The target is a DUF6876 domain-containing protein from Methylotenera sp.

Target sequence: MTLQEDLKQFTGTEHWHPFWLGTMHYTDGVKHFANTAGAYWFLDIVGTEVAELQADNPFISVELTVKDMKANIKATDGNGNTLWTRYIEFTDCPDGVYSFYLIDKVFLLTSEY

Starting nanobody, numbered sequentially along the chain: QVQLVETGGGLVQTGGSLRLSCKASGRTSGIAWYGWFRQAPGKERDFVAKISSYLGRTTYADSVKGRFTISRDNASNMVYLLMNNLKPEDTAVYYCAAGTTPFRGANEPKNFAYWGQGTQVTVSS

Computed backbone of the complex, before any changes:
């Protein structure tokens, strides 16, 4: 079972995990992703760079695309407009496209919404 | 801050149809889900259906799936529950609810911060 398939089993959360700066909370599903993919760096970027966009954008879609140990992060609003992007030169996160929402300062998997 | 007012309840025969309406007003930014719950005499409030504010995703209780349809008109801030093929066990006070909890699986009353006063639906044989 791929990590992407595994993530689809999450439909909500029992615990609200505070990001260390207090800018957002993240779900059990996001925590599972970060643990499994070695991707707490991704949470750090979202919690520091993307979360500040929430004031003007109540709904943000975040997509992490990983290929060949490189990644791109793209944040869009609910209308498909690009709000923010970042290139990551190295990661050991497995290849794939991982989709998330940031809603009212809660970072969650798209399957959890 | 968020006020919810239900209309459309009434008496209907088994097999009939009814549409409930809920007008949401006030500071509705931040609401992630609008939903309907129902409470029969002597029972707890049970989840019926909900619709997400940002993407229009829907979730239904198993007991109403295929018979009830939730919808939303963003322009008017109206939430609707179309109830078809009504049964006596659907008799209850129906409540409109709104919450900031974004999770699809969060279908308990505690997940919703705002409530209407309820509207009675009675299904006769």
């Amino acid at each position: 079972m791929t990590l992407q398939e595994d993530l689809k089993q999450f439909t909500g959360t029992e615990h609200w995990h505070p990001f260390w700066l207090g800018t957002m909370h993240y779900t059990d599903g996001v925590k599972h992703f970060a643990n499994t993919a070695g991707a707490y760096w991704f949470l750090d970027i979202v919690g520091t760079e993307v979360a500040e966009l929430q004031a003007d954008n109540p709904f943000i879609s975040v997509e992490l695309t990983v290929k060949d140990m490189k990644a791109n992060i793209k944040a869009t609003d609910g209308n498909g407009n690009t709000l923010w992007t970042r290139y990551i030169e190295f990661t050991d996160c497995p290849d794939g496209v991982y989709s998330f929402y940031l809603i009212d300062k809660v970072f969650l998997l798209t399957s959890e919404y | 801050q968020v006020q919810l007012v239900e209309t459309g309840g009434g008496l209907v025969q088994t097999g009939g149809s009814l549409r409930l309406s809920c007008k949401a007003s006030g500071r509705t930014s931040g609401i992630a889900w609008y939903g309907w719950f129902r409470q029969a005499p002597g029972k707890e409030r049970d989840f019926v259906a909900k619709i997400s504010s940002y993407l229009g995703r829907t979730t239904y209780a198993d007991s109403v799936k295929g018979r009830f349809t939730i919808s939303r008109d963003n322009a008017s801030n109206m939430v609707y529950l179309l109830m078809n093929n009504l049964k006596p066990e659907d008799t209850a006070v129906y409540y409109c609810a709104a919450g900031t909890t974004p999770f699809r699986g969060a279908n308990e009353p505690k997940n919703f911060a705002y409530w209407g006063q309820g509207t009675q639906v009675t299904v006769s044989s």

Every structure and outcome here comes from computational prediction, and none has been measured in an experiment.

## Mutant 1: positions 33 and 103

What is the predicted binding consequence of giving the binder asparagine in place of Trp33 and glutamine in place of Phe103?

Prediction: Decline, and a large one. In the starting design, Trp33 rests against the target's Tyr113, while Phe103, in CDR3, lies among target residues Gly12, Thr13, Trp16, Thr27, Val106, Leu108 and Glu112. The mutant cannot be placed reliably on the target. Trading aromatic rings for polar amides probably sacrifices hydrophobic packing, though the two effects cannot be separated.

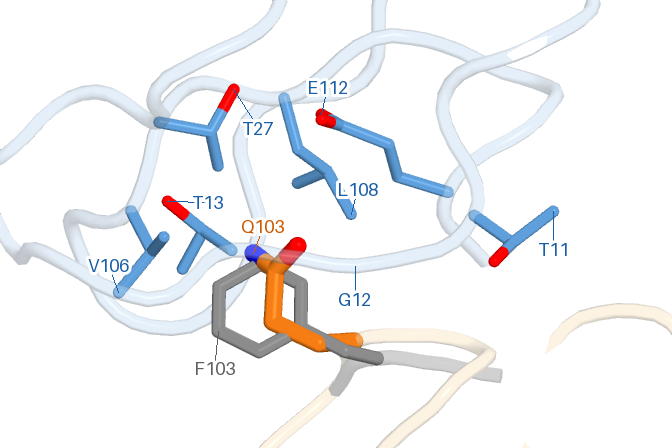
Glutamine (orange) in place of Phe103 (gray), laid onto the earlier pose, with target residues including Thr13, Val106 and Leu108 in blue. The close-ups each come from a single predicted structure, whose polar contacts are dashed; the text follows the consensus of the predictions, so the two can differ.

## Mutant 2: position 103

Is arginine in place of the binder's Phe103 harmful or helpful to the modelled complex?

Prediction: Very harmful. Phenylalanine covers a largely nonpolar patch around the target's Trp16, Val106 and Leu108, and with arginine no dependable binding arrangement emerges. A charged group is probably costly to bury there.

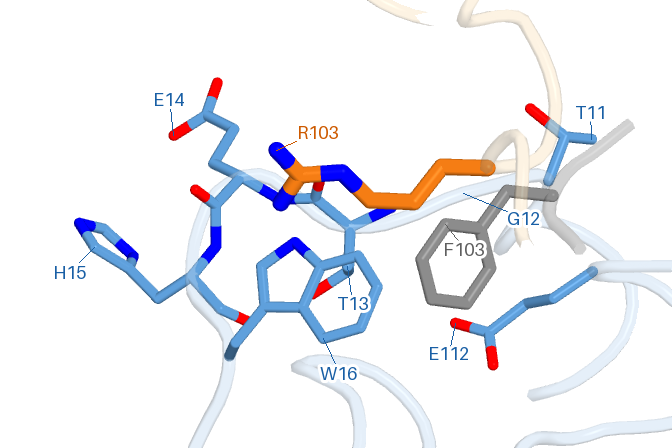
Arginine in place of Phe103, laid onto the earlier pose near the target's Thr13, Trp16 and Glu112.

## Mutant 3: position 57

Say the binder has lysine in place of Arg57. Gain, loss, or no real change in predicted binding?

Prediction: A large loss. Arg57, in CDR2, hydrogen-bonds to the target's Tyr101 and to the backbone of Thr110 and Tyr113, and also leans on Tyr113. Lysine keeps the charge, yet the binder's placement becomes uncertain. The site seems to need arginine's flat guanidinium group, which spreads its hydrogen bonds more widely than an amine can.

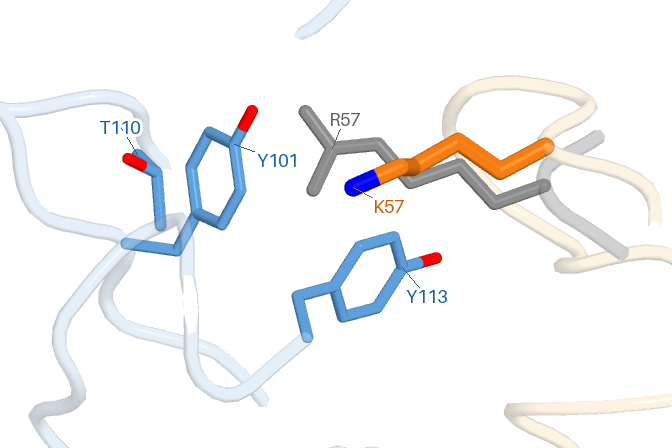
Lysine in place of Arg57, beside the target's Tyr101, Thr110 and Tyr113.

## Mutant 4: position 52

Does the binder gain or lose predicted affinity with arginine in place of Ser52?

Prediction: It loses a great deal. This small CDR2 serine touches the target's Tyr113 and hydrogen-bonds to it. The mutant yields no trustworthy complex, plausibly because a long side chain has no room so close to the tyrosine.

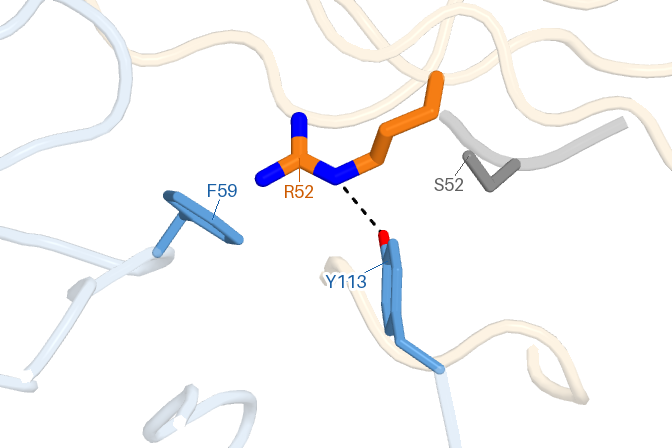
Arginine in place of Ser52, with the target's Phe59 and Tyr113.

## Mutant 5: position 54

What happens to predicted affinity when the binder carries tryptophan in place of Tyr54?

Prediction: Affinity rises, and this mutant replaces the starting design as the running best. Like tyrosine, the CDR2 tryptophan nestles against the target's Pro58, Phe59, Ile103 and Tyr113, and its backbone hydrogen-bonds to Tyr113. Elsewhere, the binder's Phe103 loses touch with target Gly12. The indole may suit this nonpolar surface better than a phenol, but the unchanged partners leave the reason open.

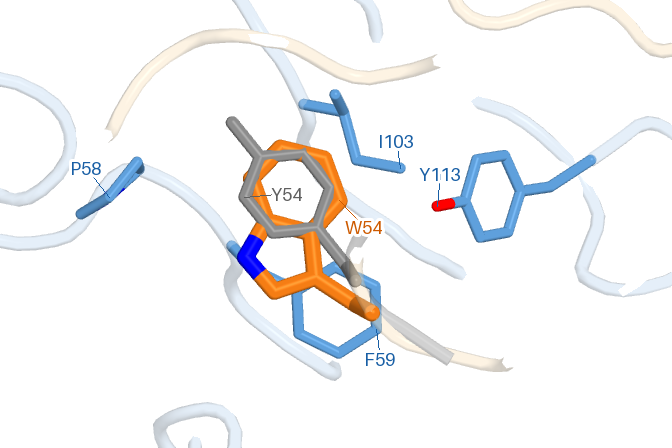
Tryptophan in place of Tyr54, among the target's Pro58, Phe59, Ile103 and Tyr113.

## Mutant 6: positions 33 and 101

Which word describes the binder's predicted binding with threonine in place of Trp33 and isoleucine in place of Thr101?

Prediction: Decline, by a wide margin. In the running best, Trp33 of CDR1 meets the target's Tyr113, and Thr101 of CDR3 meets its Trp16. The double mutant has no well-defined position on the target. Removing the large tryptophan ring is a plausible cause, but either substitution could be responsible.

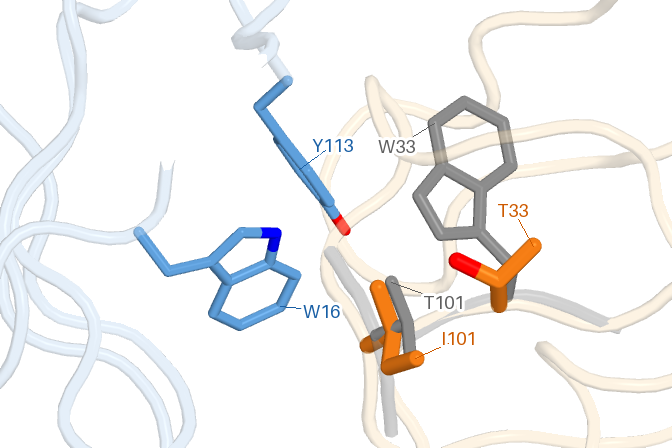
Threonine in place of Trp33 and isoleucine in place of Thr101, laid onto the earlier pose with the target's Trp16 and Tyr113.

## Mutant 7: position 101

Does leucine in place of the binder's Thr101 harm or help the modelled complex?

Prediction: It harms it. Both side chains lie against the target's Trp16, so the contacts do not explain the setback. A more hydrophobic residue beside an aromatic ring is not automatically an advantage.

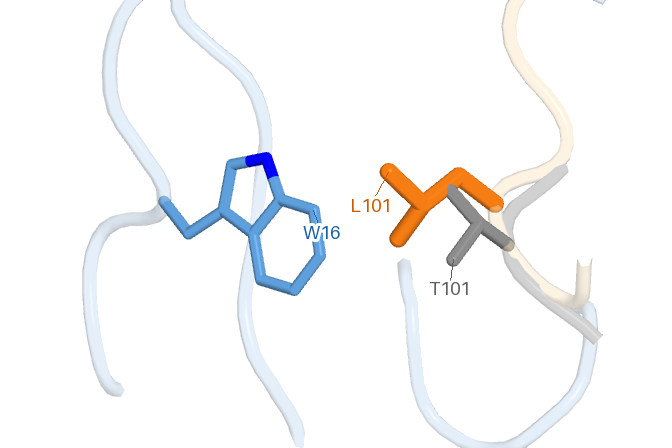
Leucine in place of Thr101, next to the target's Trp16.

## Mutant 8: positions 57 and 103

Suppose the binder has lysine in place of Arg57 and valine in place of Phe103. Is a gain, a loss or no real change in binding expected?

Prediction: A heavy loss. In the running best, Arg57 hydrogen-bonds to the target backbone at Thr110 and Tyr113, and Phe103 covers target Thr13, Trp16, Thr27, Val106 and Leu108. The mutant gives no convincing complex. Valine may be too short to span that patch, but lysine alone was already very damaging in the starting design, so valine's share is unknown.

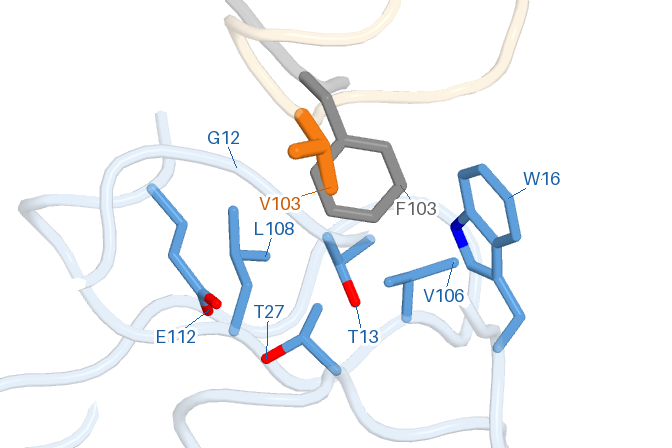
Valine in place of Phe103, with target residues including Trp16, Val106 and Leu108.

## Mutant 9: position 55

With isoleucine in place of Leu55, is the binder expected to gain or lose affinity?

Prediction: It gains affinity and becomes the running best, carrying Trp54 and Ile55. Just before this substitution, the CDR2 leucine touches the target's Tyr101 and Tyr113. Isoleucine keeps both and reaches Phe59, as leucine did in the starting design. The binder's Arg57 also regains contact with target Tyr113, and its Arg104 adds a hydrogen bond to the backbone of target Ser111. Branching nearer the backbone may fit this aromatic surface better.

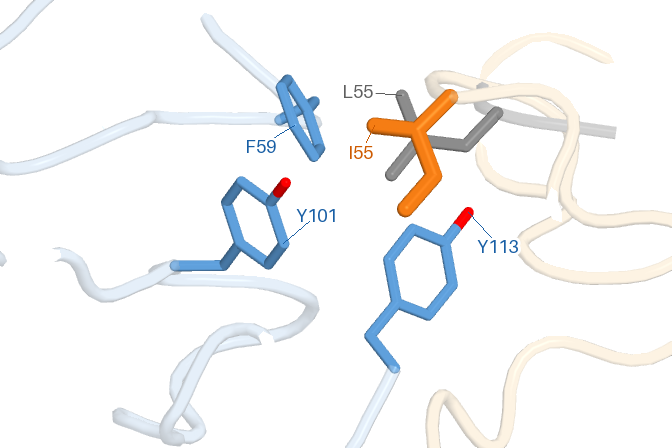
Isoleucine in place of Leu55, with the target's Phe59, Tyr101 and Tyr113.

## Mutant 10: position 103

How does predicted affinity respond to tyrosine in place of the binder's Phe103?

Prediction: Affinity falls. Tyrosine still meets the target's Thr13 and Trp16 but gives up Gly12, Thr27, Val106 and Leu108. The binder's Pro102 also leaves target Leu108, and the backbone of its Ser53 loses a hydrogen bond to target Tyr113, although its Ala32 gains packing there. The added hydroxyl probably keeps the ring from settling into the nonpolar patch.

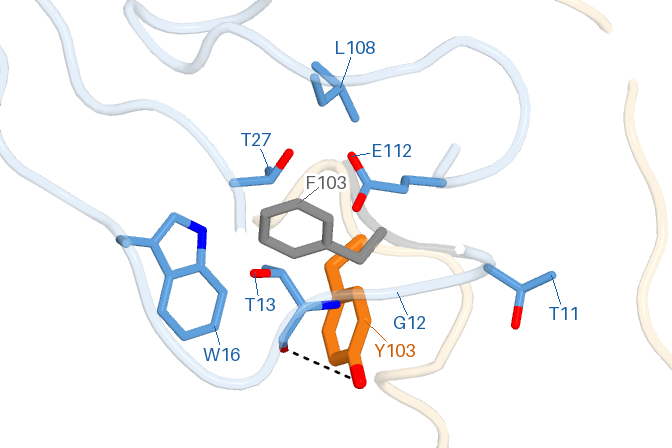
Tyrosine in place of Phe103, with target residues including Thr13, Trp16, Thr27 and Leu108.

## Mutant 11: positions 57 and 103

What follows for predicted binding when the binder has phenylalanine in place of Arg57 and tryptophan in place of Phe103?

Prediction: Decline, and a steep one. The binder no longer adopts a reliable orientation. A phenylalanine side chain cannot reproduce Arg57's hydrogen bonds to the target backbone at Thr110 and Tyr113, and tryptophan may be too bulky for Phe103's place by target Trp16, Val106 and Leu108. Neither substitution is tested alone.

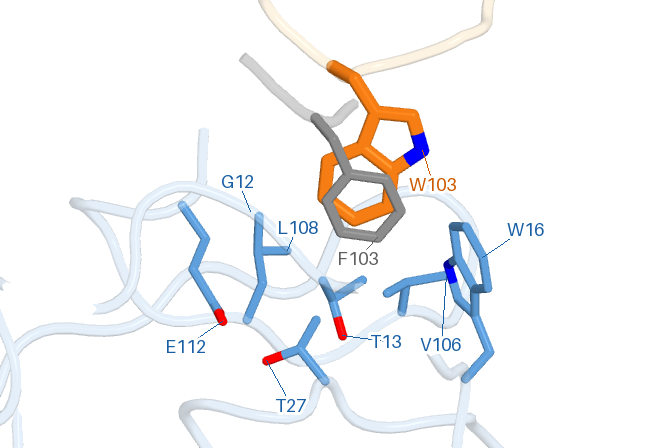
Tryptophan in place of Phe103, near the target's Trp16, Thr27, Val106 and Leu108.

## Mutant 12: position 52

Say arginine goes in place of Ser52 now that the binder carries Trp54 and Ile55. Gain, loss, or no real change in predicted binding?

Prediction: Loss, again a large one. Serine sits against the target's Tyr113, whereas arginine leaves the whole docking arrangement in doubt. The same result with different CDR2 neighbours supports the idea that space here is tight.

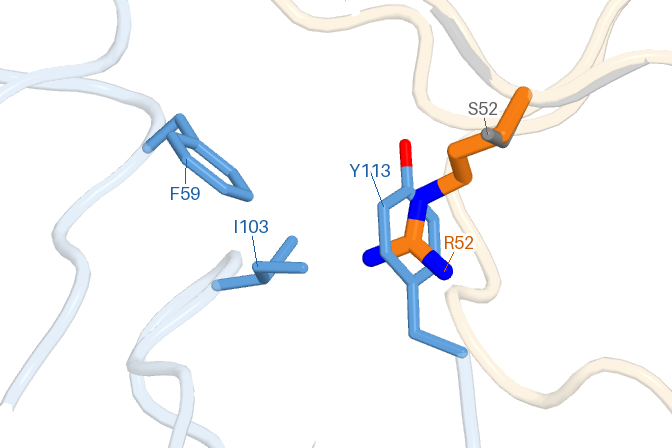
Arginine in place of Ser52, laid onto the earlier pose with the target's Phe59, Ile103 and Tyr113.

## Mutant 13: positions 32 and 52

Does the binder gain or lose predicted affinity with threonine in place of Ala32 and asparagine in place of Ser52?

Prediction: It loses affinity sharply. Both original residues engage the target's Tyr113, Ala32 of CDR1 through a backbone hydrogen bond and Ser52 through packing. No credible complex is found for the mutant. Even modest enlargement may crowd the tyrosine, though the effect cannot be assigned to either position.

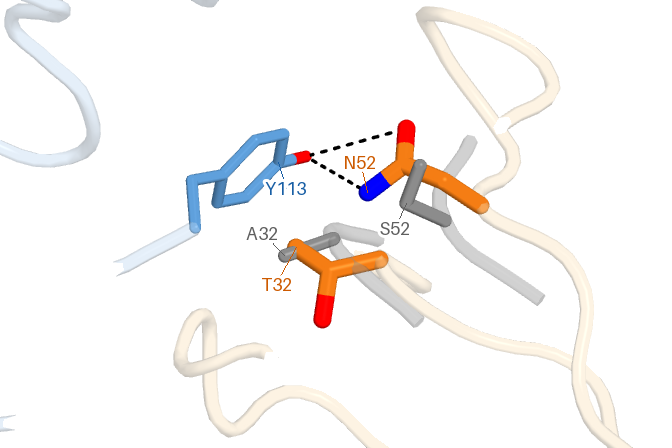
Threonine in place of Ala32 and asparagine in place of Ser52, with the target's Tyr113.

## Mutant 14: position 32

Is affinity expected to be gained or lost with isoleucine in place of the binder's Ala32?

Prediction: Much is lost. Isoleucine keeps the backbone hydrogen bond to the target's Tyr113 and adds packing against Ile103 and Tyr113, while the binder's Thr101 and Pro102 pick up target Trp16. However, binder residues Arg57, Pro102 and Phe103 lose their packing against target Tyr113, Ile103 and Thr13, respectively. The extra bulk seems to shift the interface, making new contacts at the expense of more useful ones.

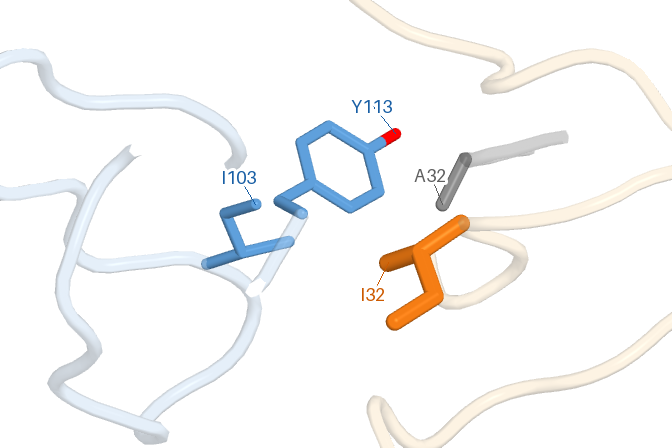
Isoleucine in place of Ala32, beside the target's Ile103 and Tyr113.

## Mutant 15: positions 29 and 103

What happens to predicted affinity when the binder takes tryptophan in place of Ser29 and tyrosine in place of Phe103?

Prediction: Affinity falls steeply. Ser29, in CDR1, only grazes the target's Pro58, while tryptophan lies against both Ala55 and Pro58. Tyr103 again retains only target Thr13 and Trp16 from phenylalanine's patch, although the binder's Pro102 gains target Val106. Tyrosine alone costs the same running best less, which suggests that Trp29 adds to the damage despite its new contacts.

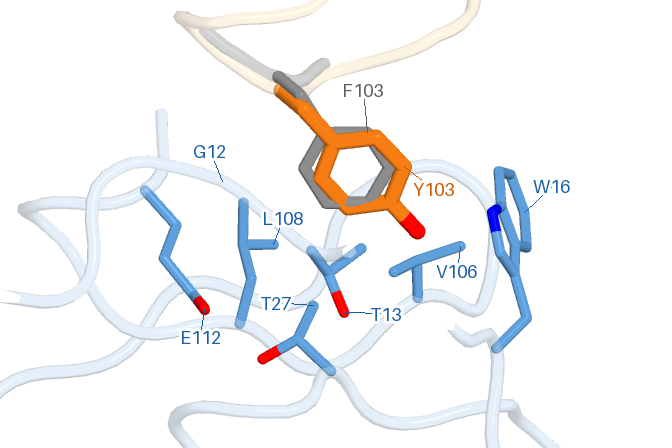
Tyrosine in place of Phe103, with target residues including Thr13, Trp16 and Val106.

## Mutant 16: position 104

Which word sums up the predicted binding effect of threonine in place of the binder's Arg104?

Prediction: Decline, and a severe one. This CDR3 arginine touches the target's Thr11 and Tyr113, hydrogen-bonds to the backbone of Ser111, and pairs backbone to backbone with Glu112. Threonine keeps only that pairing, while adding a hydrogen bond to the backbone of Tyr113, and the binder's Phe103 gains contact with target Glu112. These additions apparently cannot make up for arginine's reach or charge.

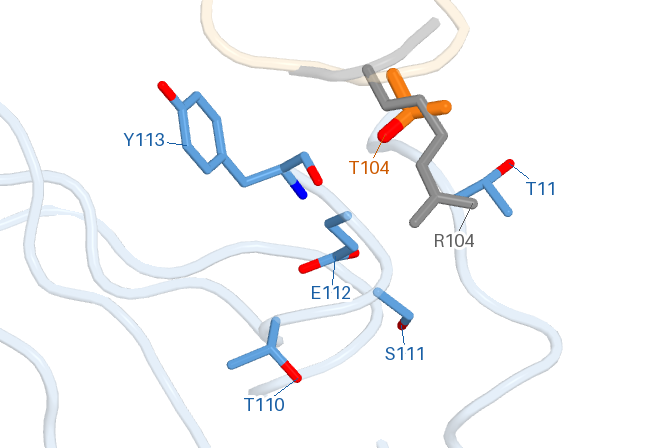
Threonine in place of Arg104, near the target's Thr11, Ser111, Glu112 and Tyr113.

## Mutant 17: position 104

Is tyrosine in place of the binder's Arg104 harmful or helpful to the modelled complex?

Prediction: Very harmful. Arginine bridges the target's Thr11 and its Ser111 to Tyr113 stretch, but with tyrosine the binder cannot be positioned with any certainty. Size alone seems insufficient, as this large ring, like threonine, lacks arginine's flexible chain and positive charge.

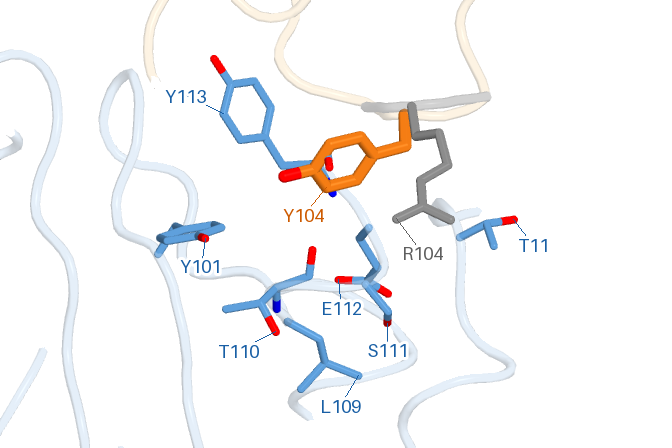
Tyrosine in place of Arg104, laid onto the earlier pose near the target's Thr11, Ser111, Glu112 and Tyr113.

## Mutant 18: positions 54 and 105

Say the binder has phenylalanine in place of Trp54 and histidine in place of Gly105. Gain, loss, or no real change in predicted binding?

Prediction: Gain, and both substitutions join the running best. Phenylalanine preserves tryptophan's contacts with the target's Pro58, Phe59, Ile103 and Tyr113, including the backbone hydrogen bond. In CDR3, Gly105 hardly reaches target Thr11, whereas histidine rests against it and forms a hydrogen bond between their backbones. The binder's Ala32 also gains packing against target Tyr113. The closer hold on Thr11 may explain the gain, but neither substitution can be credited separately.

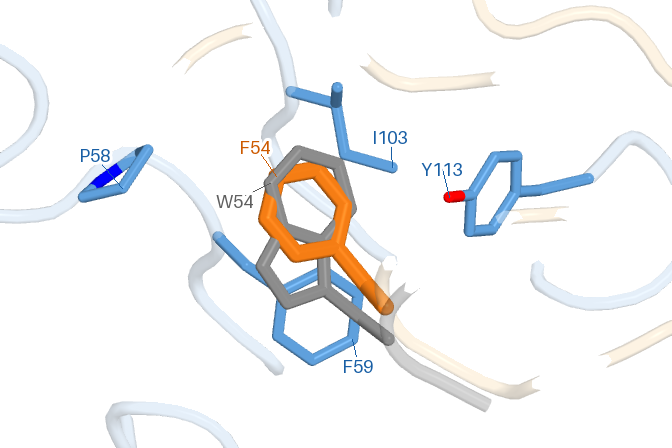
Phenylalanine in place of Trp54, among the target's Pro58, Phe59, Ile103 and Tyr113.

## What does this target want from a binder?

The best design overall has phenylalanine in place of Tyr54, isoleucine in place of Leu55 and histidine in place of Gly105. It is predicted to bind far better than the starting design, and its interface is modelled with confidence.

Its sequence: QVQLVETGGGLVQTGGSLRLSCKASGRTSGIAWYGWFRQAPGKERDFVAKISSFIGRTTYADSVKGRFTISRDNASNMVYLLMNNLKPEDTAVYYCAAGTTPFRHANEPKNFAYWGQGTQVTVSS

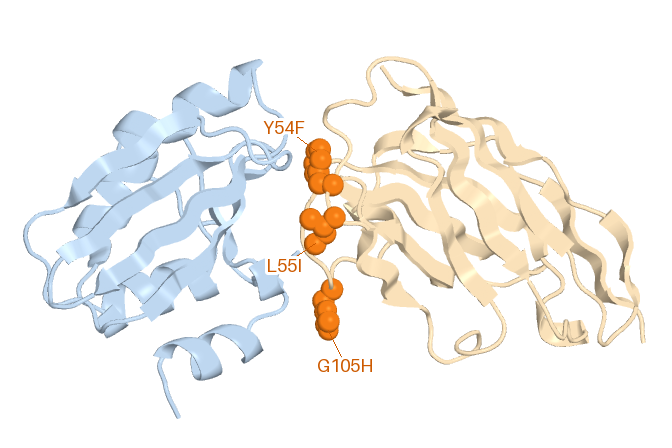
The whole final complex, with the target pale blue, the binder pale orange and the side chains that differ from the start as orange spheres.

The predictions favor a binder that surrounds the target's Tyr113 and covers the nonpolar patch at its Trp16, Val106 and Leu108. On that patch, the binder's Phe103 does better than arginine or even tyrosine, with Pro102 packing alongside. Around the target's Tyr113, they favor small residues at binder positions 32 and 52, and arginines at 57 and 104 that hydrogen-bond to the target backbone. Trp33 also appears worth keeping, though it is replaced only in double mutants.

The predicted room for improvement lies beside these anchors: an aromatic ring without a hydroxyl at binder position 54, isoleucine at 55, and possibly histidine at 105, which is tested only together with Phe54. The predictions argue against bulk at 32 or 52, added polarity at 103, lysine at 57, leucine at 101, and threonine or tyrosine at 104. They favor new contacts that leave the main anchors in place.